# A minibinder against the helix and sheet edge of a Roadblock/LAMTOR2 protein

The starting design is a 72-residue minibinder that lays a helix and a strand against a Roadblock/LAMTOR2 domain-containing protein from a candidate division TA06 bacterium.

Target sequence: MDELLREINNIDGIEGSMVLASDGLVISSRLPAEYAEGMSTALVAELCRSVEDKTTSVDKGRFIAGYVFAESGNLIYFQSPDFILAVLTSVSANIGALRLALRKTAKELIRKM

Starting binder: SSSSSRASLFLKFLAKIIKYIKEKLNDESLNSEFKSASEVLEEADKKKNYFYVFFILEFDDDDESLAIKVKV

Here is the predicted structure of the unmutated complex.
């Protein structure tokens, strides 16, 4: 996981990344200090739990992809039954390109786990 | 200027989105009209502004998305 996150953080626009277990336990993270790792991972876990709780009636396929866009930055995440992959991005990141690259990575990670 | 860093401000927005999901998102919201993920993402990218955060859900294997605009 740590090598995967290191490679992800090298993609233009990505400022930090994490992989969480489905229960919110941090499997791996690579976040700059300004993103307060404990709070960032806890908030992503709670976001994903809340979405899952509210979407029980939806056929999610292999995963849910979530996107938060704000003036202060963006979050892209992919949630499967087994794990959460999340990245924090600069405001100017090319979200369309990141979606394509990260969706592919998430699908491959789901097959390996 | 704020003593909050950009990262700190973003984390506060995440907390607001979580609160919204817990309090407002329901089956009626999920059964509203879905749009293509590319269309919703393009609109959100064009319309980012100071007073709103866009929250978008995309479900795998279907190009269906639920777009939610949350005033901050």
């Amino acid at each position: 996981m740590d090598e995967l996150l290191r490679e992800i953080n090298n993609i233009d626009g990505i400022e930090g990344s994490m992989v969480l277990a489905s229960d919110g336990l941090v499997i791996s993270s690579r976040l700059p200090a300004e993103y307060a790792e404990g709070m960032s991972t806890a908030l992503v876990a709670e976001l994903c739990r809340s979405v899952e709780d509210k979407t029980t009636s939806v056929d999610k396929g292999r995963f849910i992809a979530g996107y938060v866009f704000a003036e202060s930055g963006n979050l892209i995440y992919f949630q499967s039954p087994d794990f959460i992959l999340a990245v924090l991005t600069s405001v100017s990141a090319n979200i369309g390109a990141l979606r394509l690259a990260l969706r592919k990575t998430a699908k491959e990670l789901i097959r390996k786990m | 200027s704020s003593s909050s860093s950009r990262a700190s401000l973003f984390l506060k927005f995440l907390a607001k989105i979580i609160k919204y999901i817990k309090e407002k998102l329901n089956d009626e919201s999920l059964n509203s009209e879905f749009k293509s993920a590319s269309e919703v993402l393009e609109e959100a990218d064009k319309k980012k502004n100071y007073f709103y955060v866009f929250f978008i859900l995309e479900f795998d294997d279907d190009d269906e998305s639920l777009a939610i605009k949350v005033k901050v």

The binder's first helix sets F10, L11, L14, I18 and I21 on a largely nonpolar surface that includes target L43, L47, V51 and V68. Its first strand pairs with the target's sheet edge, binder F54 facing target F69 and binder I56 facing target Y67, while its second helix covers those target rings. All structures and outcomes here are computed predictions, untested by experiment.

Each round mutates the best binder so far, called the incumbent.

## The pairing strand and its flanks

Round 1. Following N26V+L57M, the binder is predicted to bind more tightly. L57 rested on target V51, whereas the flexible M57 lies against target G61. Binder I56 gains a backbone hydrogen bond to target R62, suggesting that the strand slides along the sheet. Position 26, in the first helix, has no lasting contact before or after, but neither mutation is tested alone. Both are carried forward.

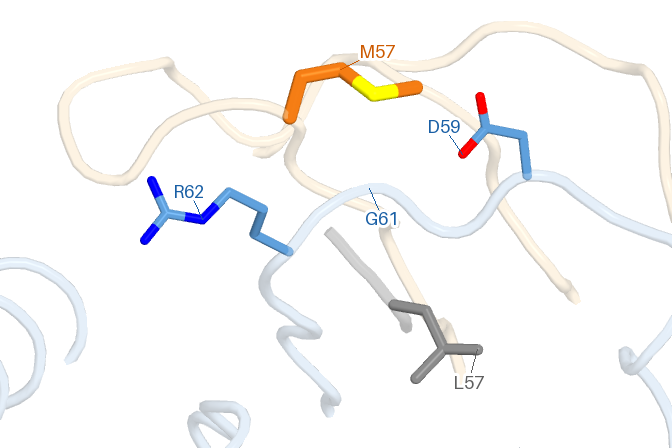
L57M near target D59, G61 and R62, with the old binder overlaid on the new pose (old side chain gray, new orange, target blue). Throughout, dashed lines are the polar contacts of just the one model drawn; the text goes by what most predictions agree on, which may be fewer bonds.

Round 2. The predicted affinity with M57L+D60E is compromised. Leucine gives up methionine's contact with target G61 and only grazes target R62, while the longer acid at binder position 60 merely brushes target R103 and K107. Binder F59 also leaves target F78, so looser strand packing may be the cost.

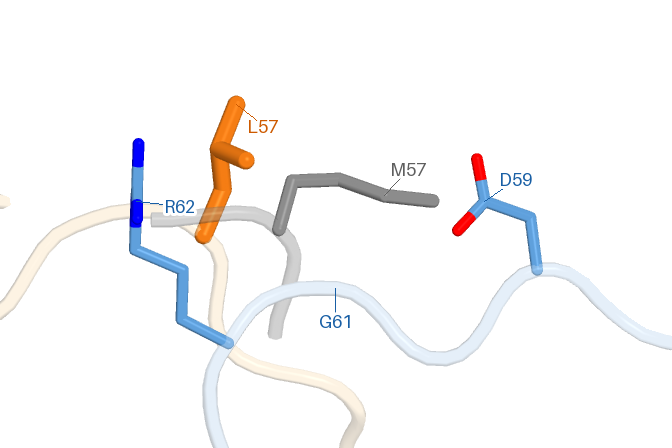
M57L beside target D59, G61 and R62.

Round 3. Modelling D27Y+K48E suggests poorer binding. In the first helix, Y27 still hydrogen-bonds to target S57, now at its backbone, and adds packing on target V58. In the binder's loop, E48 loses lysine's hold on target A70 and E71, plausibly through repulsion between the acids. The pose shifts, and the incumbent stays.

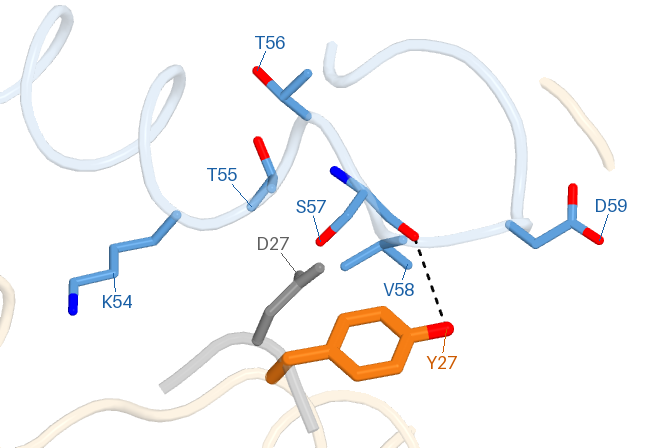
D27Y along target residues K54 to D59.

Round 4. A37V+V53H+F59D+D61Y is expected to be detrimental to binding. Binder F59 nestled among target F63, F78, A106, K107 and I110, and aspartate keeps none of that packing. Y61 drops a backbone hydrogen bond to target R103. V37 still meets target R99, and H53 adds a hydrogen bond to target Y77, apparently too little to offset vacating a nonpolar pocket.

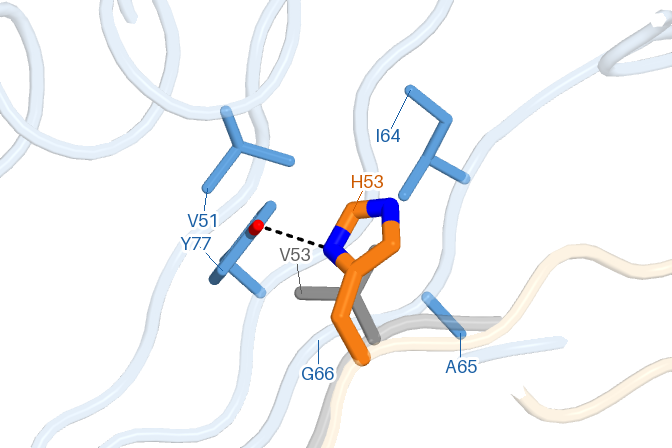
V53H among target V51, I64, A65, G66 and Y77.

Round 5. The modelled interface for I56V+M57L is likely worse than the incumbent's. Binder I56 paired its backbone with target R62 and F63, but V56 only skims target A65 and Y67, and L57 finds no steady partner. This second reversion to leucine hints that methionine helps seat the strand, though it again has a companion mutation.

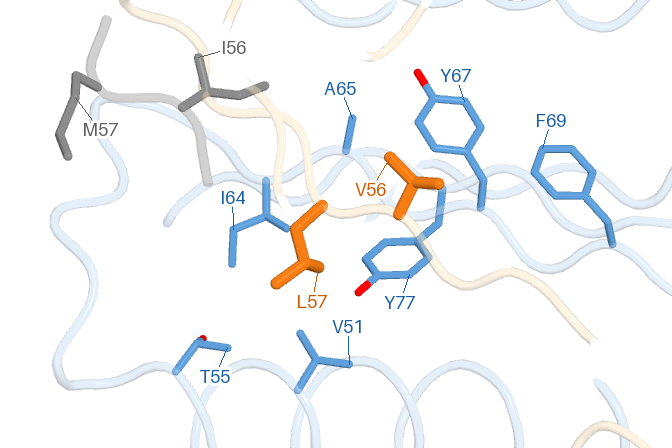
I56V+M57L near target V51, A65, Y67 and F69, with the old binder overlaid on the new pose.

Round 6. Following R6H+D27Q+A44E+F54M, the binder is predicted to bind less tightly. The pose moves, and strand position 54 pairs with target F69 instead of A65. H6 and Q27 scarcely reach their predecessors' partners, target S72 and S57, while E44 abandons alanine's contact with target F69. The loss cannot be assigned to one mutation.

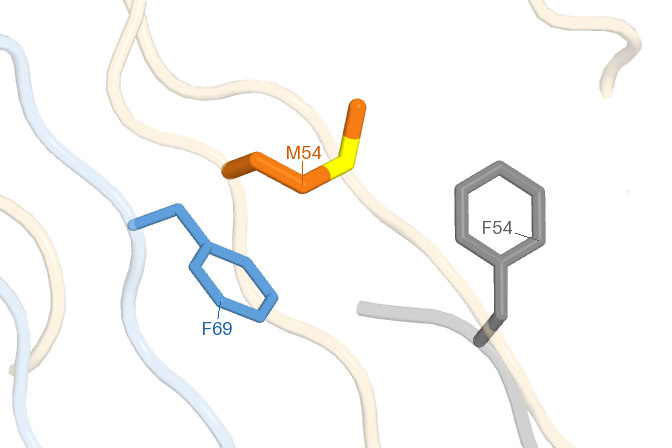
F54M beside target F69, with the old binder overlaid on the new pose.

Round 7. The predicted affinity with F59L+I68M is essentially unaltered. L59 retains packing on target F63, F78 and K107, though not A106 or I110, and M68 in the second strand settles on target V51. The pocket seems to tolerate a smaller hydrophobic residue, unless M68 is compensating. Neither mutation is kept.

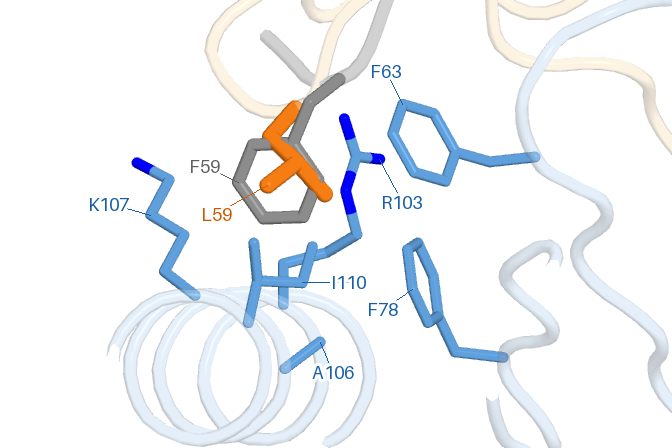
F59L among target F63, F78, R103, A106, K107 and I110.

## The helices and the loop before the strand

Round 8. Modelling R6N+A37L suggests poorer binding. In the second helix, L37 keeps alanine's contact with target R99 and also reaches target Y67. However, the shorter N6 nearly loses target S72, and binder F59 parts from target K107. These modest changes do not clearly explain the result.

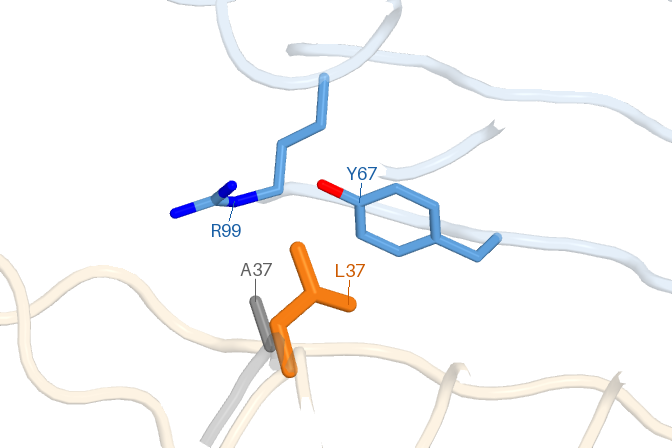
A37L beside target Y67 and R99.

Round 9. R6F+Y50W+F51I+Y52L is expected to be severely detrimental to binding. Binder F51 lay among target L47, V51, Y67, V68 and Y77, whereas I51 just grazes target F69. Backbone pairing with that F69 passes from binder position 50 to 52 as the pose shifts. Since F6 still meets target S72, the disrupted loop is the likelier cause.

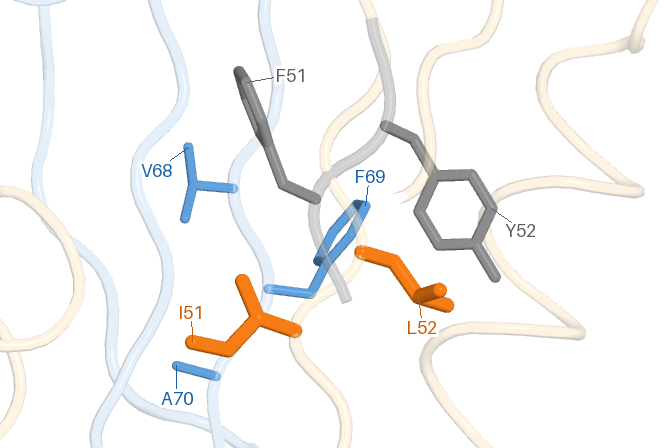
F51I+Y52L near target V68, F69 and A70, with the old binder overlaid on the new pose.

Round 10. The modelled interface for L9T+F10H+N49Y+F54I is likely worse than the incumbent's. The more polar H10 still touches target S72, G73 and N74, but loses phenylalanine's nonpolar partners, target V68, A70, L75 and L88. Y49 forfeits backbone pairing with target F69. Either loss could matter, while T9 draws closer to target S72 and I54 preserves the old contacts.

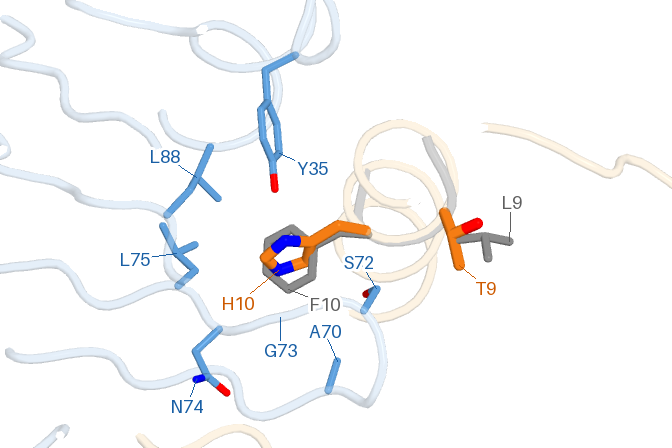
L9T+F10H near target Y35, A70, S72, L75 and L88.

Round 11. Following F10L+E58Y, the binder is predicted to bind less tightly. L10 retains only packing on target G73 and a backbone hydrogen bond to target S72. Y58 engages target R62 and R103, where glutamate hardly met target F63. The pose shifts and binder L14 and I17 lose contacts, suggesting a less well seated first helix.

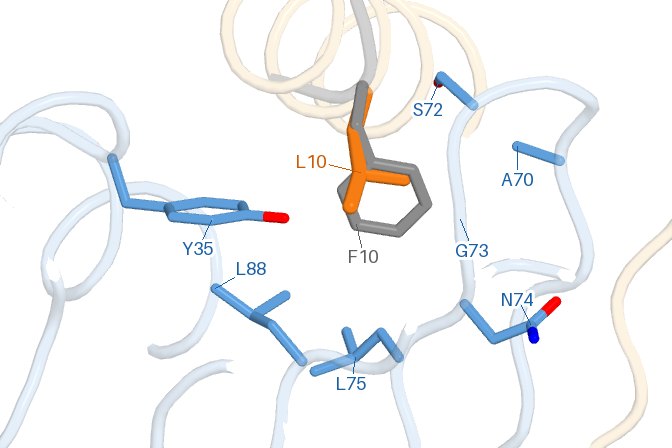
F10L near target Y35, S72, G73 and L88.

Round 12. The predicted affinity with K48L+I56A is compromised. A56 preserves backbone pairing with target R62 and F63, but lacks isoleucine's packing against the latter's ring. L48 keeps target E71 and loses target A70. Reduced side-chain packing may therefore be costly even where the pairing survives.

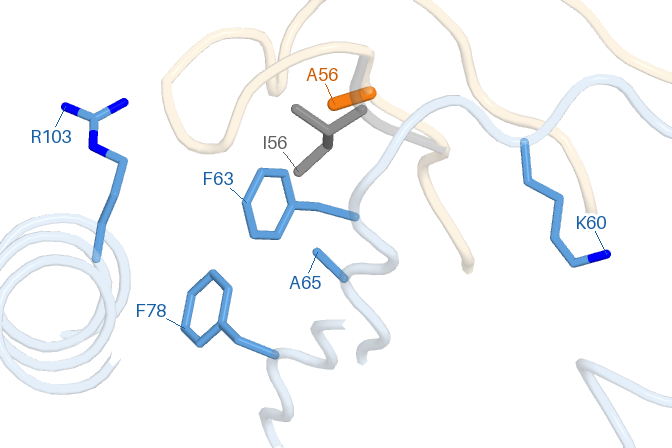
I56A near target K60, F63, A65, F78 and R103.

## The long helix and the sheet edge

Round 13. Modelling I17T+F54Y suggests better binding. T17 gives up isoleucine's contact with target V68, and position 54 switches its backbone pairing from target A65 to F69, as in the starting design. In the shifted pose, binder L9, L30 and F34 gain target S72, K54 and K60, respectively. Round 6 made a similar shift and lost, so the shift alone does not explain the gain. Both mutations join the incumbent.

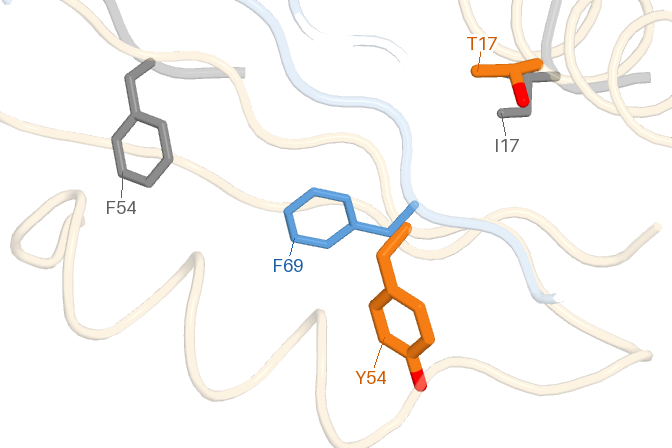
I17T+F54Y with target F69, the old binder overlaid on the new pose.

Round 14. I21V+Y50E is expected to be detrimental to binding. The smaller V21 still touches target S50 and V51. In the binder's loop, a tyrosine that leaned on target E71 becomes a glutamate close to that same acid. Repulsion plausibly outweighs its new backbone hydrogen bond, and binder L25 and L30 also lose interactions with target K54.

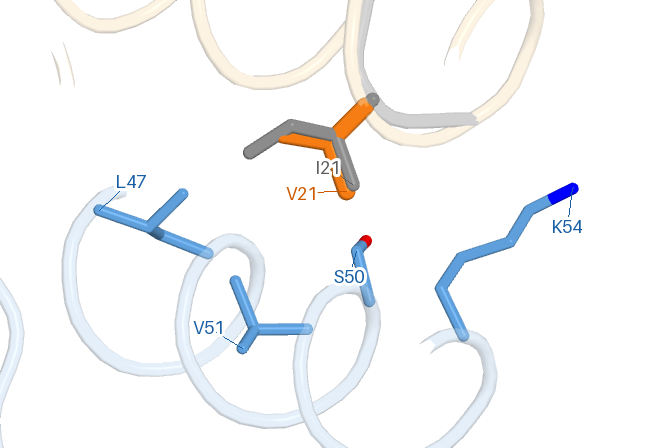
I21V against target L47, S50, V51 and K54.

Round 15. The modelled interface for Y50R+V53E+I56V+E58Q is likely worse than the incumbent's. Q58 preserves glutamate's packing and hydrogen bonds but, being neutral, loses the salt bridges to target R99 and R103. That is a plausible cause, although R50 also leaves target E71 and E53 brings a charge against target A70. V56 keeps isoleucine's partners.

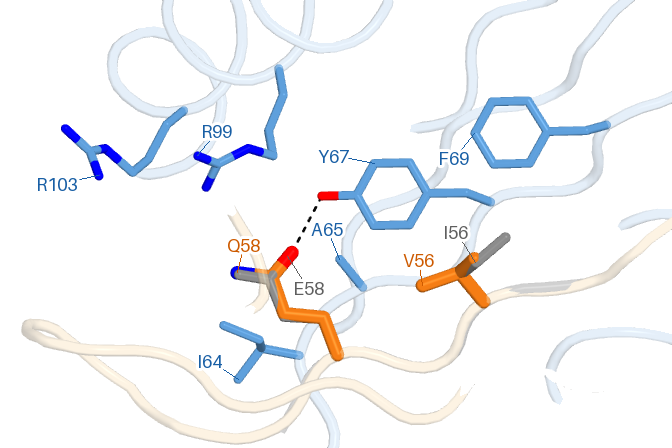
I56V+E58Q near target Y67, F69, R99 and R103.

Round 16. Following L11Y+D60N, the binder is predicted to bind far less tightly. Y11 keeps leucine's partners and adds hydrogen bonds to target A36 and S40, but neighboring binder F10 loses its packing on target V68, A70 and S72. The larger ring may lever the helix from its seat. N60 retains backbone pairing with target R62 but drops aspartate's additional hydrogen bond there.

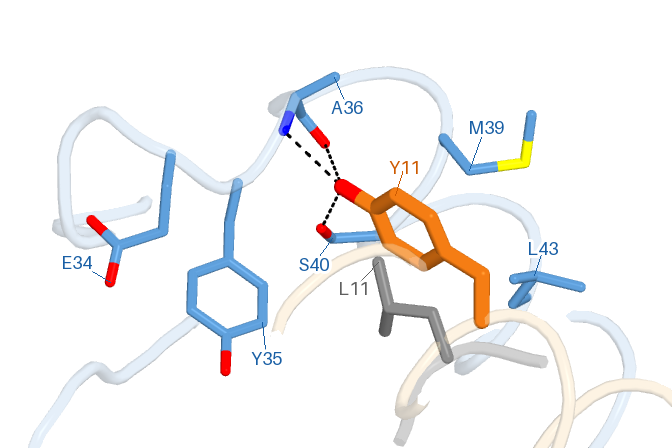
L11Y among target Y35, A36, M39, S40 and L43.

Round 17. The predicted affinity with S2V+F10L+S29L+V53A is improved. Where the serines made no lasting contact, V2 now meets target E15, E34 and Y35, and L29 covers target T55 and V58. A53 settles on target A70. L10 sheds much of phenylalanine's packing but touches target Y35, while binder L14 and T17 gain target V68. Since F10L also appeared in a losing round, added packing at both ends of the helix may be what helps. All four mutations are kept.

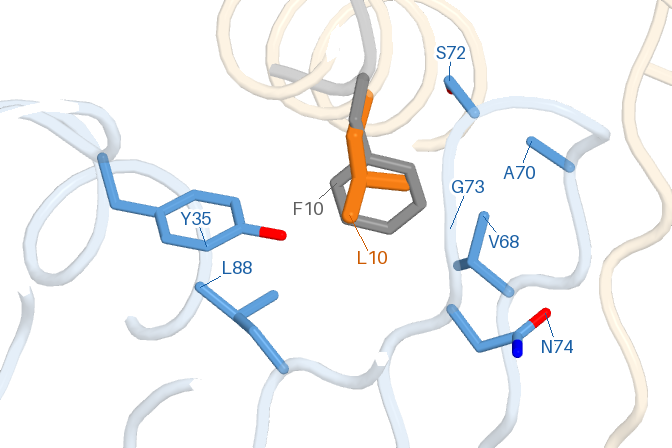
F10L near target Y35, V68, G73 and N74.

Round 18. Modelling F34R+F55E suggests much poorer binding. On the strand, F55 lay against target V51, Y67 and V68, a nonpolar patch ill suited to an acid, and E55 instead hydrogen-bonds to the backbone of target G61. R34 loses phenylalanine's contact with target K60, perhaps through charge repulsion. The pose shifts, and the incumbent stands.

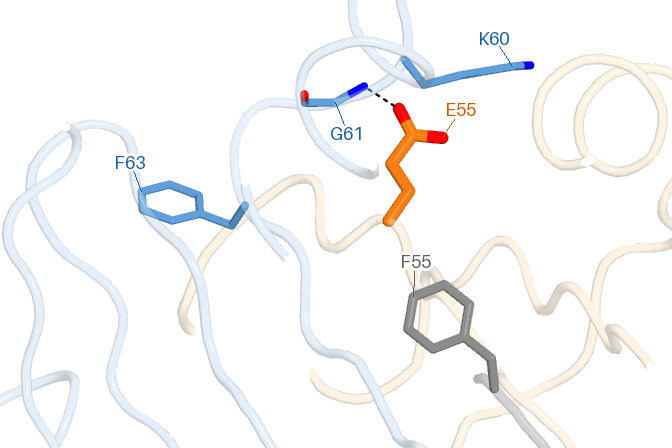
F55E near target K60, G61 and F63, with the old binder overlaid on the new pose.

## The whole interface

The best design comes from round 17 and carries S2V+F10L+I17T+N26V+S29L+V53A+F54Y+L57M. It is predicted to bind far better than the starting design, with a confidently modelled interface.

Final binder: SVSSSRASLLLKFLAKTIKYIKEKLVDELLNSEFKSASEVLEEADKKKNYFYAYFIMEFDDDDESLAIKVKV

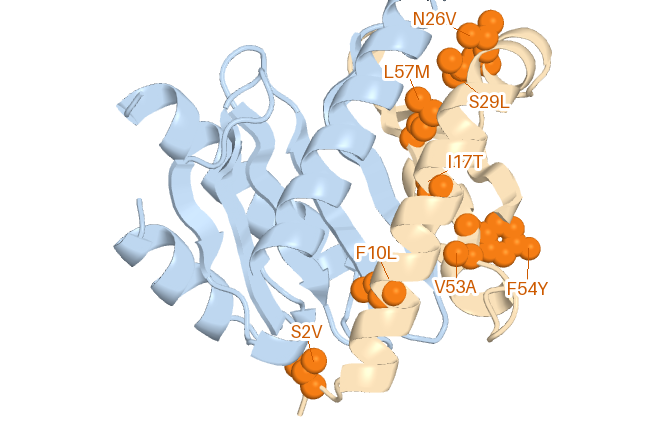
The final complex, with the target pale blue, the binder pale orange and side chains that differ from the start as orange spheres.

The predictions favor a long, mostly aliphatic helical face. Binder L11, L14, I18 and I21 form its center, V2 and L29 extend it, and K22 adds a salt bridge to target E46. Binder position 10 accepts phenylalanine or, in suitable company, leucine.

They also favor a strand whose backbone pairs with the target's sheet edge through binder positions 54, 56, 58 and 60. It carries hydrophobic side chains at F55, I56, M57 and F59, an acid at 58 facing target R99 and R103, and another at 60 facing target R62.

The predictions disfavor acids at binder positions 55 and 59 or in the loop beside target E71, a bulky ring at binder position 11, smaller residues at 56, and neutral replacements for the strand's acids. Because every round combines mutations, each of these preferences remains an inference.